Mutations in a minibinder against FlgC

The binder covered a largely helical surface of FlgC, a putative flagellar basal body rod protein from Gammaproteobacteria. Two binder helices lay across this surface, which mixes nonpolar side chains with charged and polar ones. All structures and binding outcomes described here were computed, not measured.

Target sequence: MAELDVRAVAQTGMAFERNRIEAASLNIARANVVSSTAAQVEPLFMAALSGEELQPGNVKLTGYMKSKAIYQPAHPLADKQGFIYMPDIDLAHEMVTLSSAKRAYEANIKVYNSYKEMSAKALEIGK

Starting binder sequence: DKKKKEAEELEEELDELADQIITVLSEMDEVERAVRKHRKRKKKRGGDDDDDDDEDEEDMSEIFMELPEKLLELIDKAEDAFEELLEAQAQ

Predicted complex (target, then binder):
Amino acid sequence: MAELDVRAVAQTGMAFERNRIEAASLNIARANVVSSTAAQVEPLFMAALSGEELQPGNVKLTGYMKSKAIYQPAHPLADKQGFIYMPDIDLAHEMVTLSSAKRAYEANIKVYNSYKEMSAKALEIGK
Amino acid sequence: DKKKKEAEELEEELDELADQIITVLSEMDEVERAVRKHRKRKKKRGGDDDDDDDEDEEDMSEIFMELPEKLLELIDKAEDAFEELLEAQAQ
């Protein structure tokens, strides 16, 4: 019978935090992209669980649309009404997400490595 | 004016670091896929041997640790660049 494995839980947590890191990074890379229509604004991303259980297969990047219109009639990409369109991103929020996900990811690596070390010591004692 | 150019450079640096983070994540994903595909080929070709199923799991864990370390370093650099950006903007 497979028991709850601390290493498997840590690997699942690493996968979730990797997706959070990826989503934040994609959004940061898009923060200053201007479009001439709201429909052309590229989607933003977030990490999501597709179920109630934390498993690697349940962790996904989910795209969503969030845009803002800014009145700048002199801008080269302004539409006929004088508006430009950008992703509605808070750079500070994305950086907080990135830092938080980094710390959680690092903690999962430490848990994984600590469990591996304890298992190796247990085998040694059995001699 | 110097501070405005410095902030613009830092914003470009953040953009580049974000792209590098995305690239490293893609490399981690490619390595995981390649190892899984190699394991599948081994099982199909080595049909004589039914119970050699867990040896590659340990190797995967050890091989992948170099990429996670690179990822963490890039995030540290992004954090530092963002802190500098905030200082440049606050004057």
């Amino acid at each position: 019978m497979a028991e709850l494995d601390v290493r498997a839980v840590a690997q699942t947590g690493m996968a979730f935090e990797r997706n959070r890191i990826e989503a934040a990074s994609l959004n940061i890379a898009r923060a200053n992209v201007v479009s001439s229509t709201a429909a052309q604004v590229e989607p933003l991303f977030m990490a999501a669980l597709s179920g109630e259980e934390l498993q690697p297969g349940n962790v996904k990047l989910t795209g969503y649309m969030k845009s803002k219109a800014i009145y700048q009639p002199a801008h080269p990409l302004a539409d006929k009404q004088g508006f430009i369109y950008m992703p509605d991103i808070d750079l500070a929020h994305e950086m907080v997400t990135l830092s938080s996900a980094k710390r959680a990811y690092e903690a999962n690596i430490k848990v994984y490595n600590s469990y591996k070390e304890m298992s190796a010591k247990a085998l040694e004692i059995g001699k | 004016d110097k501070k405005k150019k410095e902030a613009e450079e830092l914003e470009e640096e953040l953009d580049e670091l974000a792209d590098q983070i995305i690239t490293v994540l893609s490399e981690m994903d490619e390595v995981e896929r390649a190892v899984r595909k190699h394991r599948k080929r081994k099982k199909k070709r080595g049909g004589d041997d039914d119970d050699d199923d867990d040896e590659d799991e340990e190797d995967m864990s050890e091989i992948f640790m170099e990429l996670p370390e690179k990822l963490l370093e890039l995030i540290d650099k992004a954090e530092d660049a963002f802190e500098e950006l905030l200082e440049a903007q606050a004057q």

Each trial mutated the working design, the best binder up to that point, and was compared with it. Mutations were carried forward only where stated.

Trial 1 tested I22E/E58A. In the binder's first helix, Ile22 packed against target Ser25 and Leu26, while Glu58 in the second helix had no steady contact. The pair was predicted to be harmful. No reliable binding pose emerged, possibly because a charged carboxylate suited the leucine contact poorly.

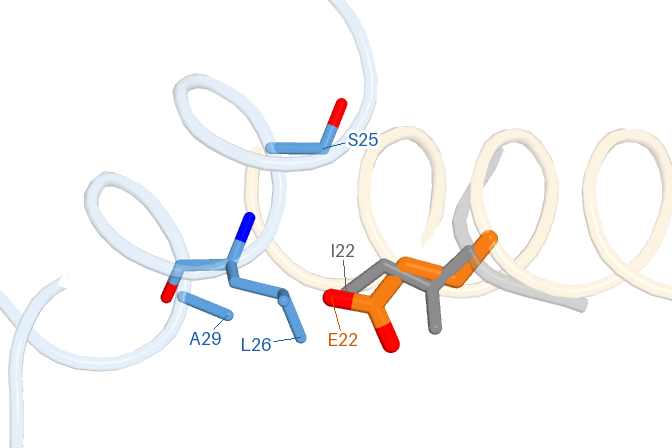
I22E near target Ser25, Leu26 and Ala29, with the old side chain gray, the new one orange and target residues blue. These views use one predicted model apiece and draw its polar contacts as dashes; a bond that most other predictions lack is treated as absent in the text.

Trial 2 combined E11D/F82L. Binder Glu11 grazed target Asn32, and binder Phe82 rested on target Leu91, Ala92 and Met95. The prediction was harmful, and the binder could not be placed with confidence. Leucine may have covered that nonpolar patch less fully than the aromatic ring.

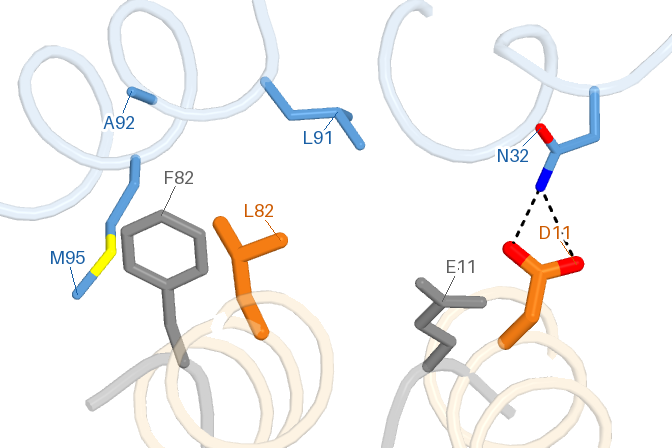
F82L and E11D with target Asn32, Leu91, Ala92 and Met95.

In trial 3, M28L/E62D changed a methionine lying against target Arg18 and a glutamate without a steady partner. This was predicted to be harmless, with no gain. Binder Leu28 kept the contact, suggesting that either nonpolar side chain could lie along the arginine.

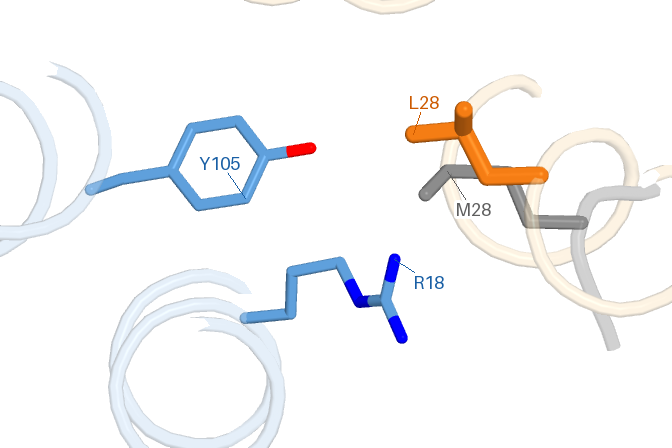
M28L with target Arg18 and Tyr105.

Trial 4 introduced E11Q/P68N, replacing the glutamate near target Asn32 and a second-helix proline that touched target Tyr105. The pair was predicted to be helpful and entered the working design. Binder Asn68 kept the packing and added a hydrogen bond to the tyrosine, which a proline side chain cannot make. Binder Leu14 also gained contacts with target Ile28 and Leu91. Either could have contributed, and neither mutation was tested alone.

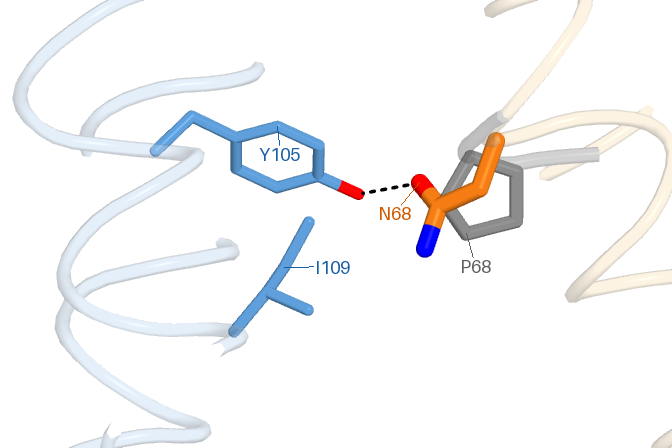
P68N with target Tyr105 and Ile109.

Trial 5 made A18I/I21M in the first helix. Binder Ala18 sat against target Ser25, Ile28 and Ala29, and binder Ile21 also touched that serine. The mutations were predicted to be very harmful, leaving no dependable pose. A branched side chain probably did not fit the space occupied by alanine's methyl group.

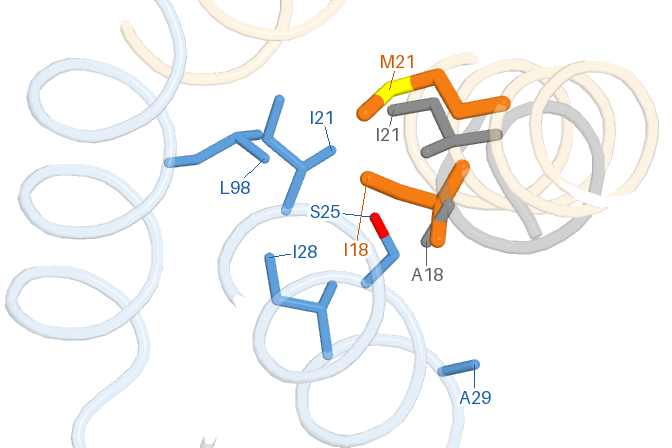
A18I and I21M with target Ile21, Ser25, Ile28, Ala29 and Leu98.

Trial 6 tested M28I/E79L. Binder Met28 lay on target Arg18, while binder Glu79 formed a hydrogen bond to target Ser99 and a salt bridge with target Lys102. Predicted to be helpful, both mutations were kept. Binder Ile28 retained the arginine contact, Leu79 packed against the serine, and Leu14 reached target Met95. Closer nonpolar packing may have outweighed the two lost polar interactions.

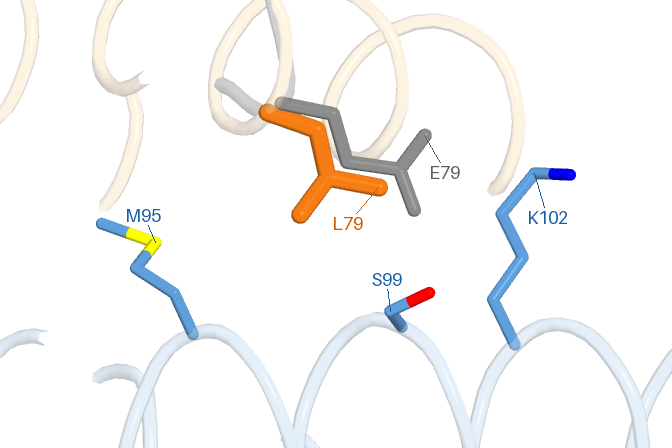
E79L with target Met95, Ser99 and Lys102.

In trial 7, D59R/S61W replaced an aspartate with no steady contact and a serine hydrogen-bonded to target Lys116. The result was predicted to be harmless but no better. Binder Arg59 found no partner, and Trp61 only brushed target Arg7, Gln11 and Lys116, apparently burying little of its ring.

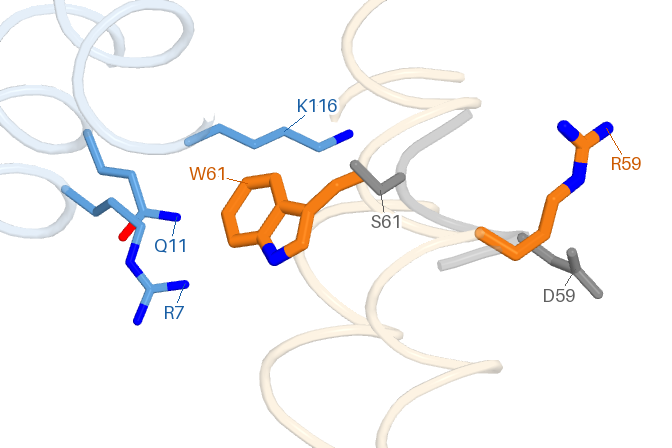
S61W and D59R with target Arg7, Gln11 and Lys116.

Trial 8 applied Q11F/L14I/A18L. Binder Gln11 touched target Asn32, binder Leu14 met target Leu91 and Met95, and binder Ala18 faced target Ser25, Ile28 and Ala29. The set was predicted to be strongly harmful, and no reliable complex formed. As in trial 5, crowding at binder position 18 was a plausible cause, though not an isolated one.

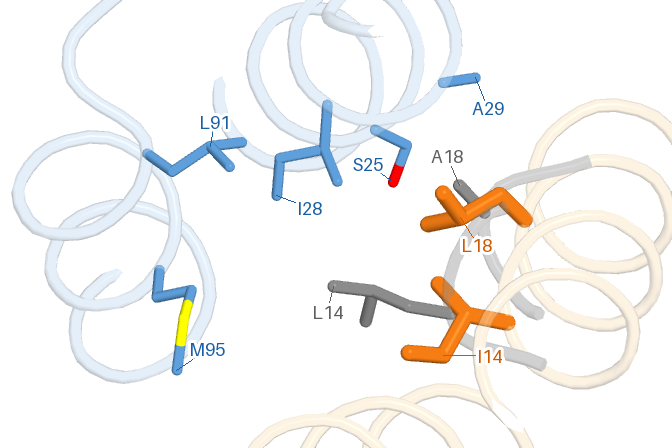
A18L and L14I with target Ser25, Ile28, Ala29, Leu91 and Met95.

Trial 9 paired L71K/A78Q in the second helix. Binder Leu71 packed against target Ile21 and Tyr105, and binder Ala78 lightly touched target Leu98. The prediction was severely harmful, with the pose left uncertain. Placing a charge against those hydrophobic side chains was probably costly, and glutamine may have added unwanted bulk.

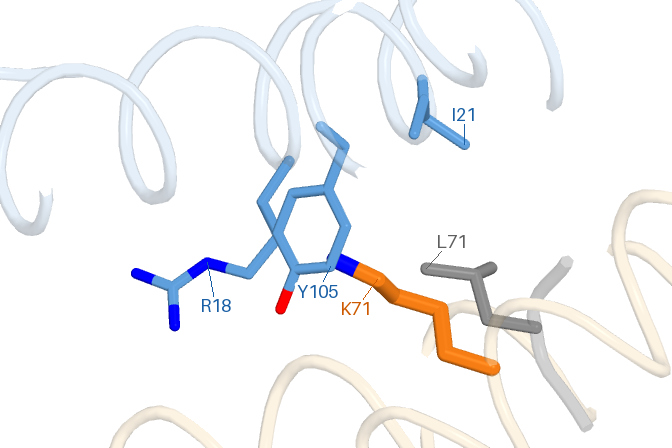
L71K with target Arg18, Ile21 and Tyr105.

Trial 10 tested I22H/N68Y. Binder Ile22 lay on target Ser25 and Leu26, while binder Asn68 hydrogen-bonded to target Tyr105 and touched target Ile109. These mutations were predicted to be very harmful and gave no trustworthy pose. Either ring may have been too bulky, and histidine again put a polar group beside the target leucine.

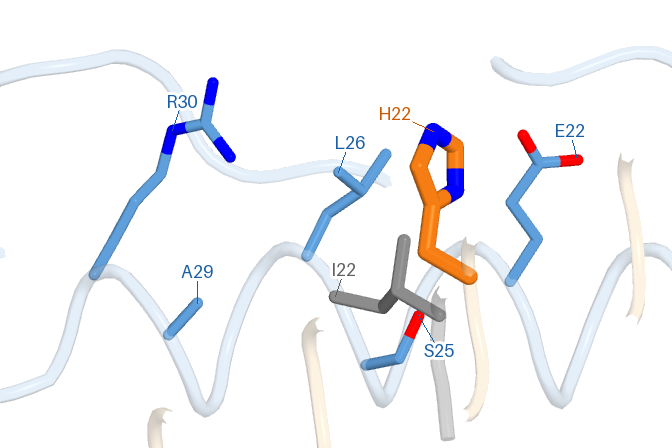
I22H with target Glu22, Ser25, Leu26, Ala29 and Arg30.

In trial 11, L71R/L79Y replaced two leucines, the first against target Ile21 and Tyr105, the second against target Ser99. A strongly harmful effect was predicted. The binder shifted: Arg71 lost the isoleucine contact, Tyr79 spread over target Leu98, Ser99 and Lys102, and binder Asn68 lost its hydrogen bond. Together with trial 9, this suggested that position 71 accommodated a positive charge poorly.

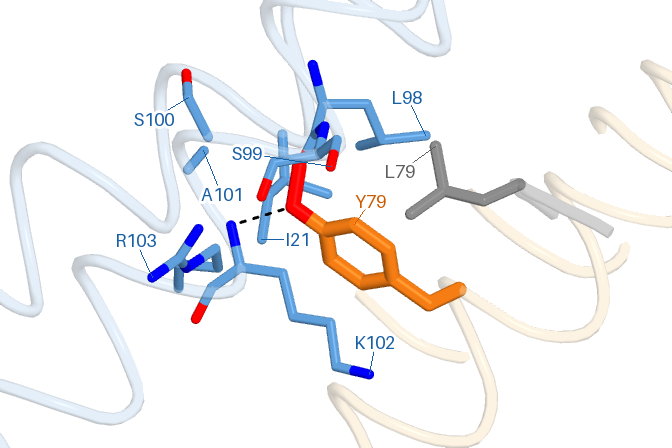
L79Y with target Leu98, Ser99, Lys102 and neighboring residues, the earlier binder overlaid on the new pose.

Trial 12 introduced E32I/E66A. Binder Glu32 formed a salt bridge with target Arg18, whereas binder Glu66 had no steady contact. The pair was predicted to be highly harmful. Neither new residue engaged the target, so the missing salt bridge was the likeliest explanation.

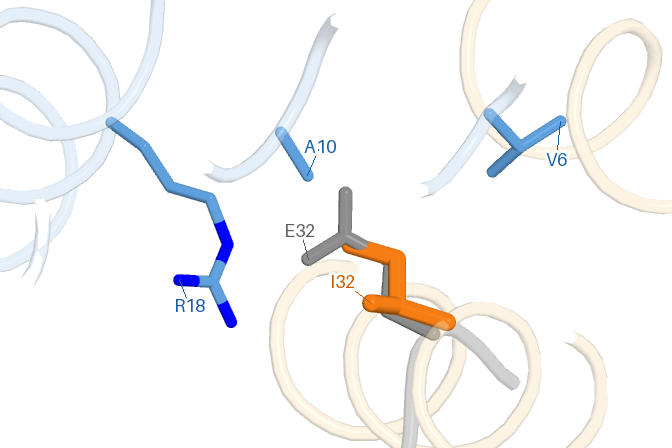
E32I with target Val6, Ala10 and Arg18.

Trial 13 combined L25F/L72V. Binder Leu25 sat among target Arg18, Ile21 and Glu22, and binder Leu72 touched target Glu106. The outcome was predicted to be very harmful. Yet binder Phe25 kept the same neighbors, and Val72 added target Lys102 and Tyr105. The contacts did not explain the loss, although the larger ring may have fitted poorly.

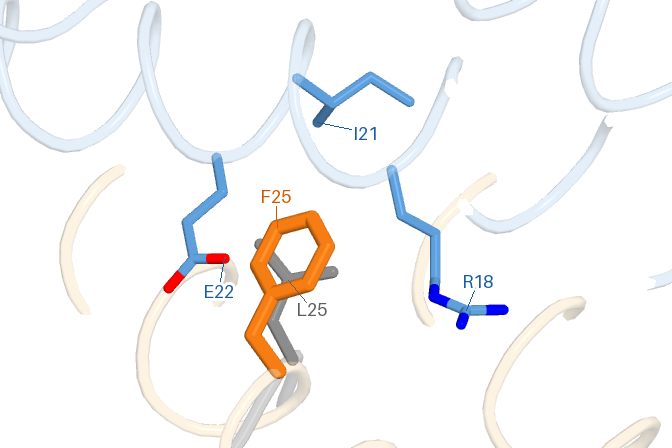
L25F with target Arg18, Ile21 and Glu22.

Trial 14 made I22V/S61W/L72S. Binder Ile22 touched target Ser25 and Leu26, Ser61 hydrogen-bonded to target Lys116, and Leu72 lay against target Glu106. The set was predicted to be helpful and became part of the working design. Binder Val22 kept both contacts, Trp61 settled on target Tyr112, and Ser72 hydrogen-bonded to the glutamate, plausibly a better match for a carboxylate than leucine. Binder Gln11 also gained a hydrogen bond to target Asn32.

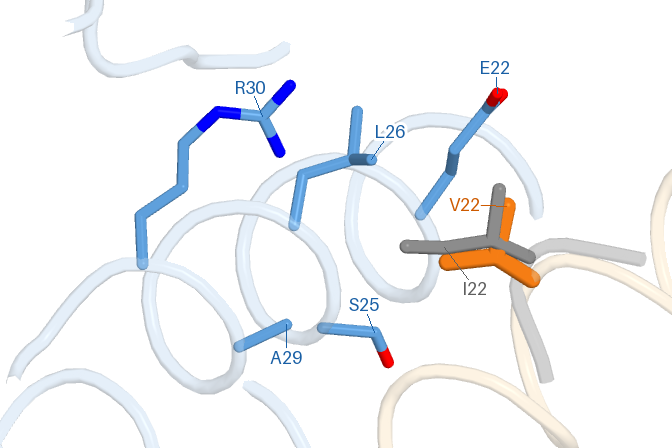
I22V with target Glu22, Ser25, Leu26, Ala29 and Arg30.

In trial 15, V22I/W61N changed the valine on target Ser25 and Leu26 and the tryptophan on target Tyr112. The pair was predicted to be harmless, leaving the design about level. Binder Ile22 made the same contacts as valine, while Asn61 only grazed target Lys116. Neither valine nor tryptophan thus seemed essential, which pointed indirectly to Ser72 in the preceding gain.

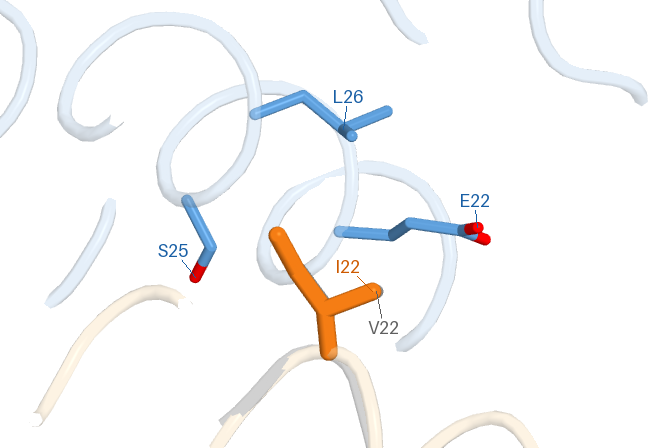
V22I with target Glu22, Ser25 and Leu26.

Trial 16 tested L14F/L25I/F64R. Binder Leu14 contacted target Ile28, Leu91 and Met95, binder Leu25 contacted target Arg18, Ile21 and Glu22, and binder Phe64 brushed target Arg18 and Tyr105. The combination was predicted to be harmful. Binder Ile25 kept its partners and Arg64 made only glancing contacts, but Phe14 retained just target Ile28, and binder Gln11 lost its hydrogen bond. Poorer seating of this end of the first helix may have been responsible.

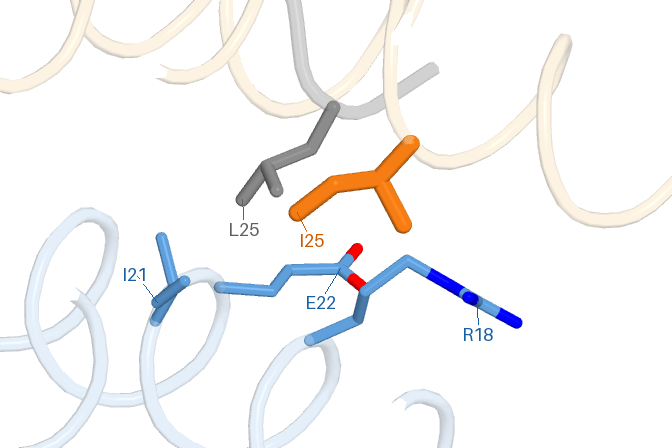
L25I with target Arg18, Ile21 and Glu22.

Trial 17 applied D15K/R39E in the first helix. Binder Asp15 lightly touched target Ile28, Ala29 and Asn32, and binder Arg39 grazed target Gln11 and Tyr112. The mutations were predicted to be helpful and were carried forward. Binder Lys15 packed on target Ala29, while Glu39 formed a salt bridge with target Arg7 and a hydrogen bond to Tyr112. An acid probably suited the neighborhood of that arginine better than another positive charge.

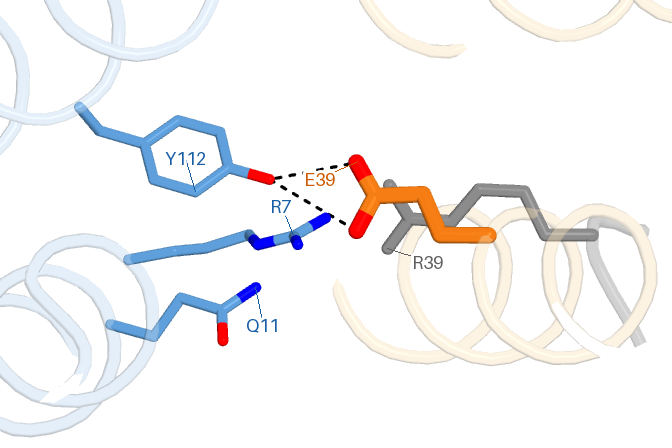
R39E with target Arg7, Gln11 and Tyr112.

In trial 18, K42M/M65D replaced a lysine without a steady contact and a methionine on target Ile109. The prediction was harmless, with no improvement. Neither new residue contacted the target steadily, and binder Trp61 lost its contact with target Asn113, suggesting that these interactions contributed little.

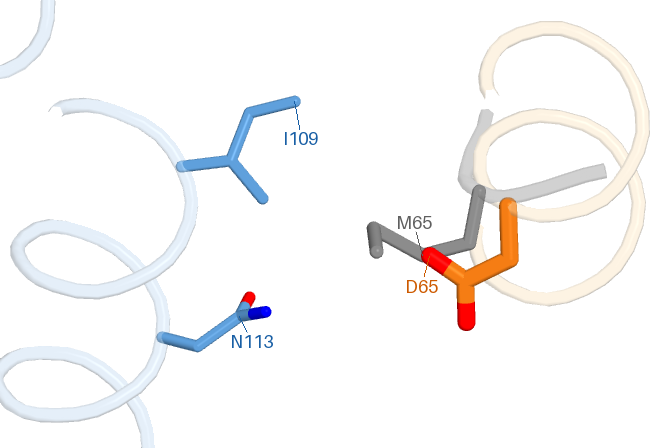
M65D with target Ile109 and Asn113.

Trial 19 combined L14A/A78N/L79M. Binder Leu14 packed on target Ile28, Leu91 and Met95, Ala78 grazed target Met95 and Leu98, and Leu79 met target Met95 and Ser99. The set was predicted to be severely harmful. Binder Ala14 barely reached target Ile28, Asn78 made only light contacts, and Met79 exchanged target Met95 for Leu98. Binder Ala18 and Leu71 also lost contacts, consistent with a loosened hydrophobic core at the interface.

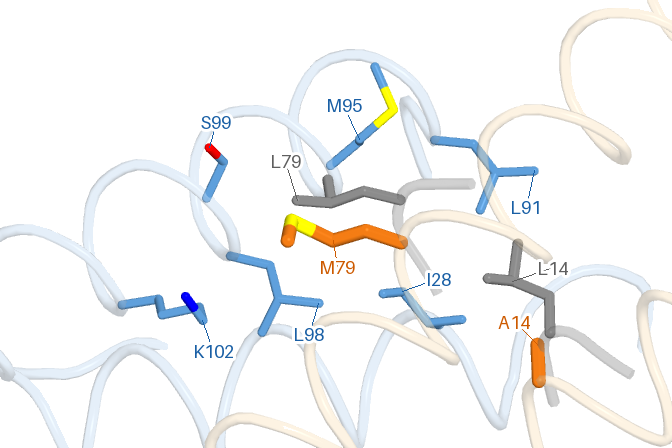
L79M and L14A with target Ile28, Leu91, Met95, Leu98, Ser99 and Lys102.

The best design overall came from trial 17 and carried E11Q/D15K/I22V/M28I/R39E/S61W/P68N/L72S/E79L. It was predicted to bind far better than the starting design, with a confidently modelled interface.

Final binder sequence: DKKKKEAEELQEELKELADQIVTVLSEIDEVERAVRKHEKRKKKRGGDDDDDDDEDEEDMWEIFMELNEKLSELIDKALDAFEELLEAQAQ

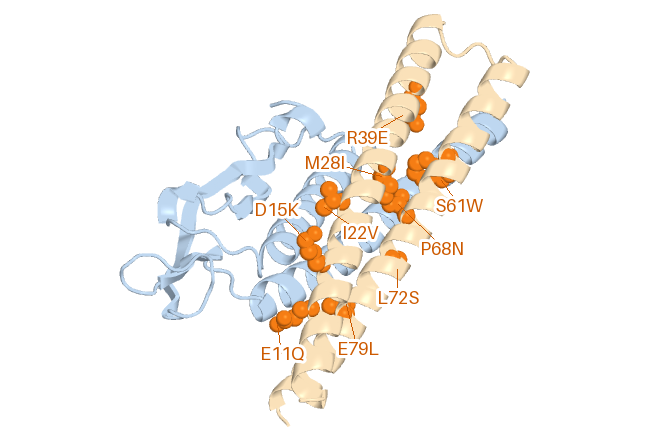
The final complex, with the target pale blue, the binder pale orange and side chains that differ from the start shown as orange spheres.

The predictions favored a nonpolar core with closely matched side chains, although the grouped mutations left individual contributions uncertain. On the binder's first helix, this meant leucine at 14 against target Ile28, Leu91 and Met95, a small alanine at 18, valine or isoleucine at 22 against target Leu26, and leucine at 25 beside target Ile21. On the second helix, binder Leu71, Ile75, Leu79 and Phe82 covered the stretch from target Tyr105 to Leu91.

Around this core, the predictions favored acids at binder positions 32 and 39 for target Arg18 and Arg7, and small hydrogen-bonding residues at 68 and 72 for target Tyr105 and Glu106. Binder Asp29 and Asp76 made further salt bridges, to target Arg18 and Lys102, but were never varied. Binder positions 61 and 65 appeared tolerant. The changes to avoid were added bulk at binder positions 18 and 78, polar or charged side chains at 22 and 71, replacement of Leu14, Leu25 or Phe82, and loss of the acid facing target Arg18 from position 32.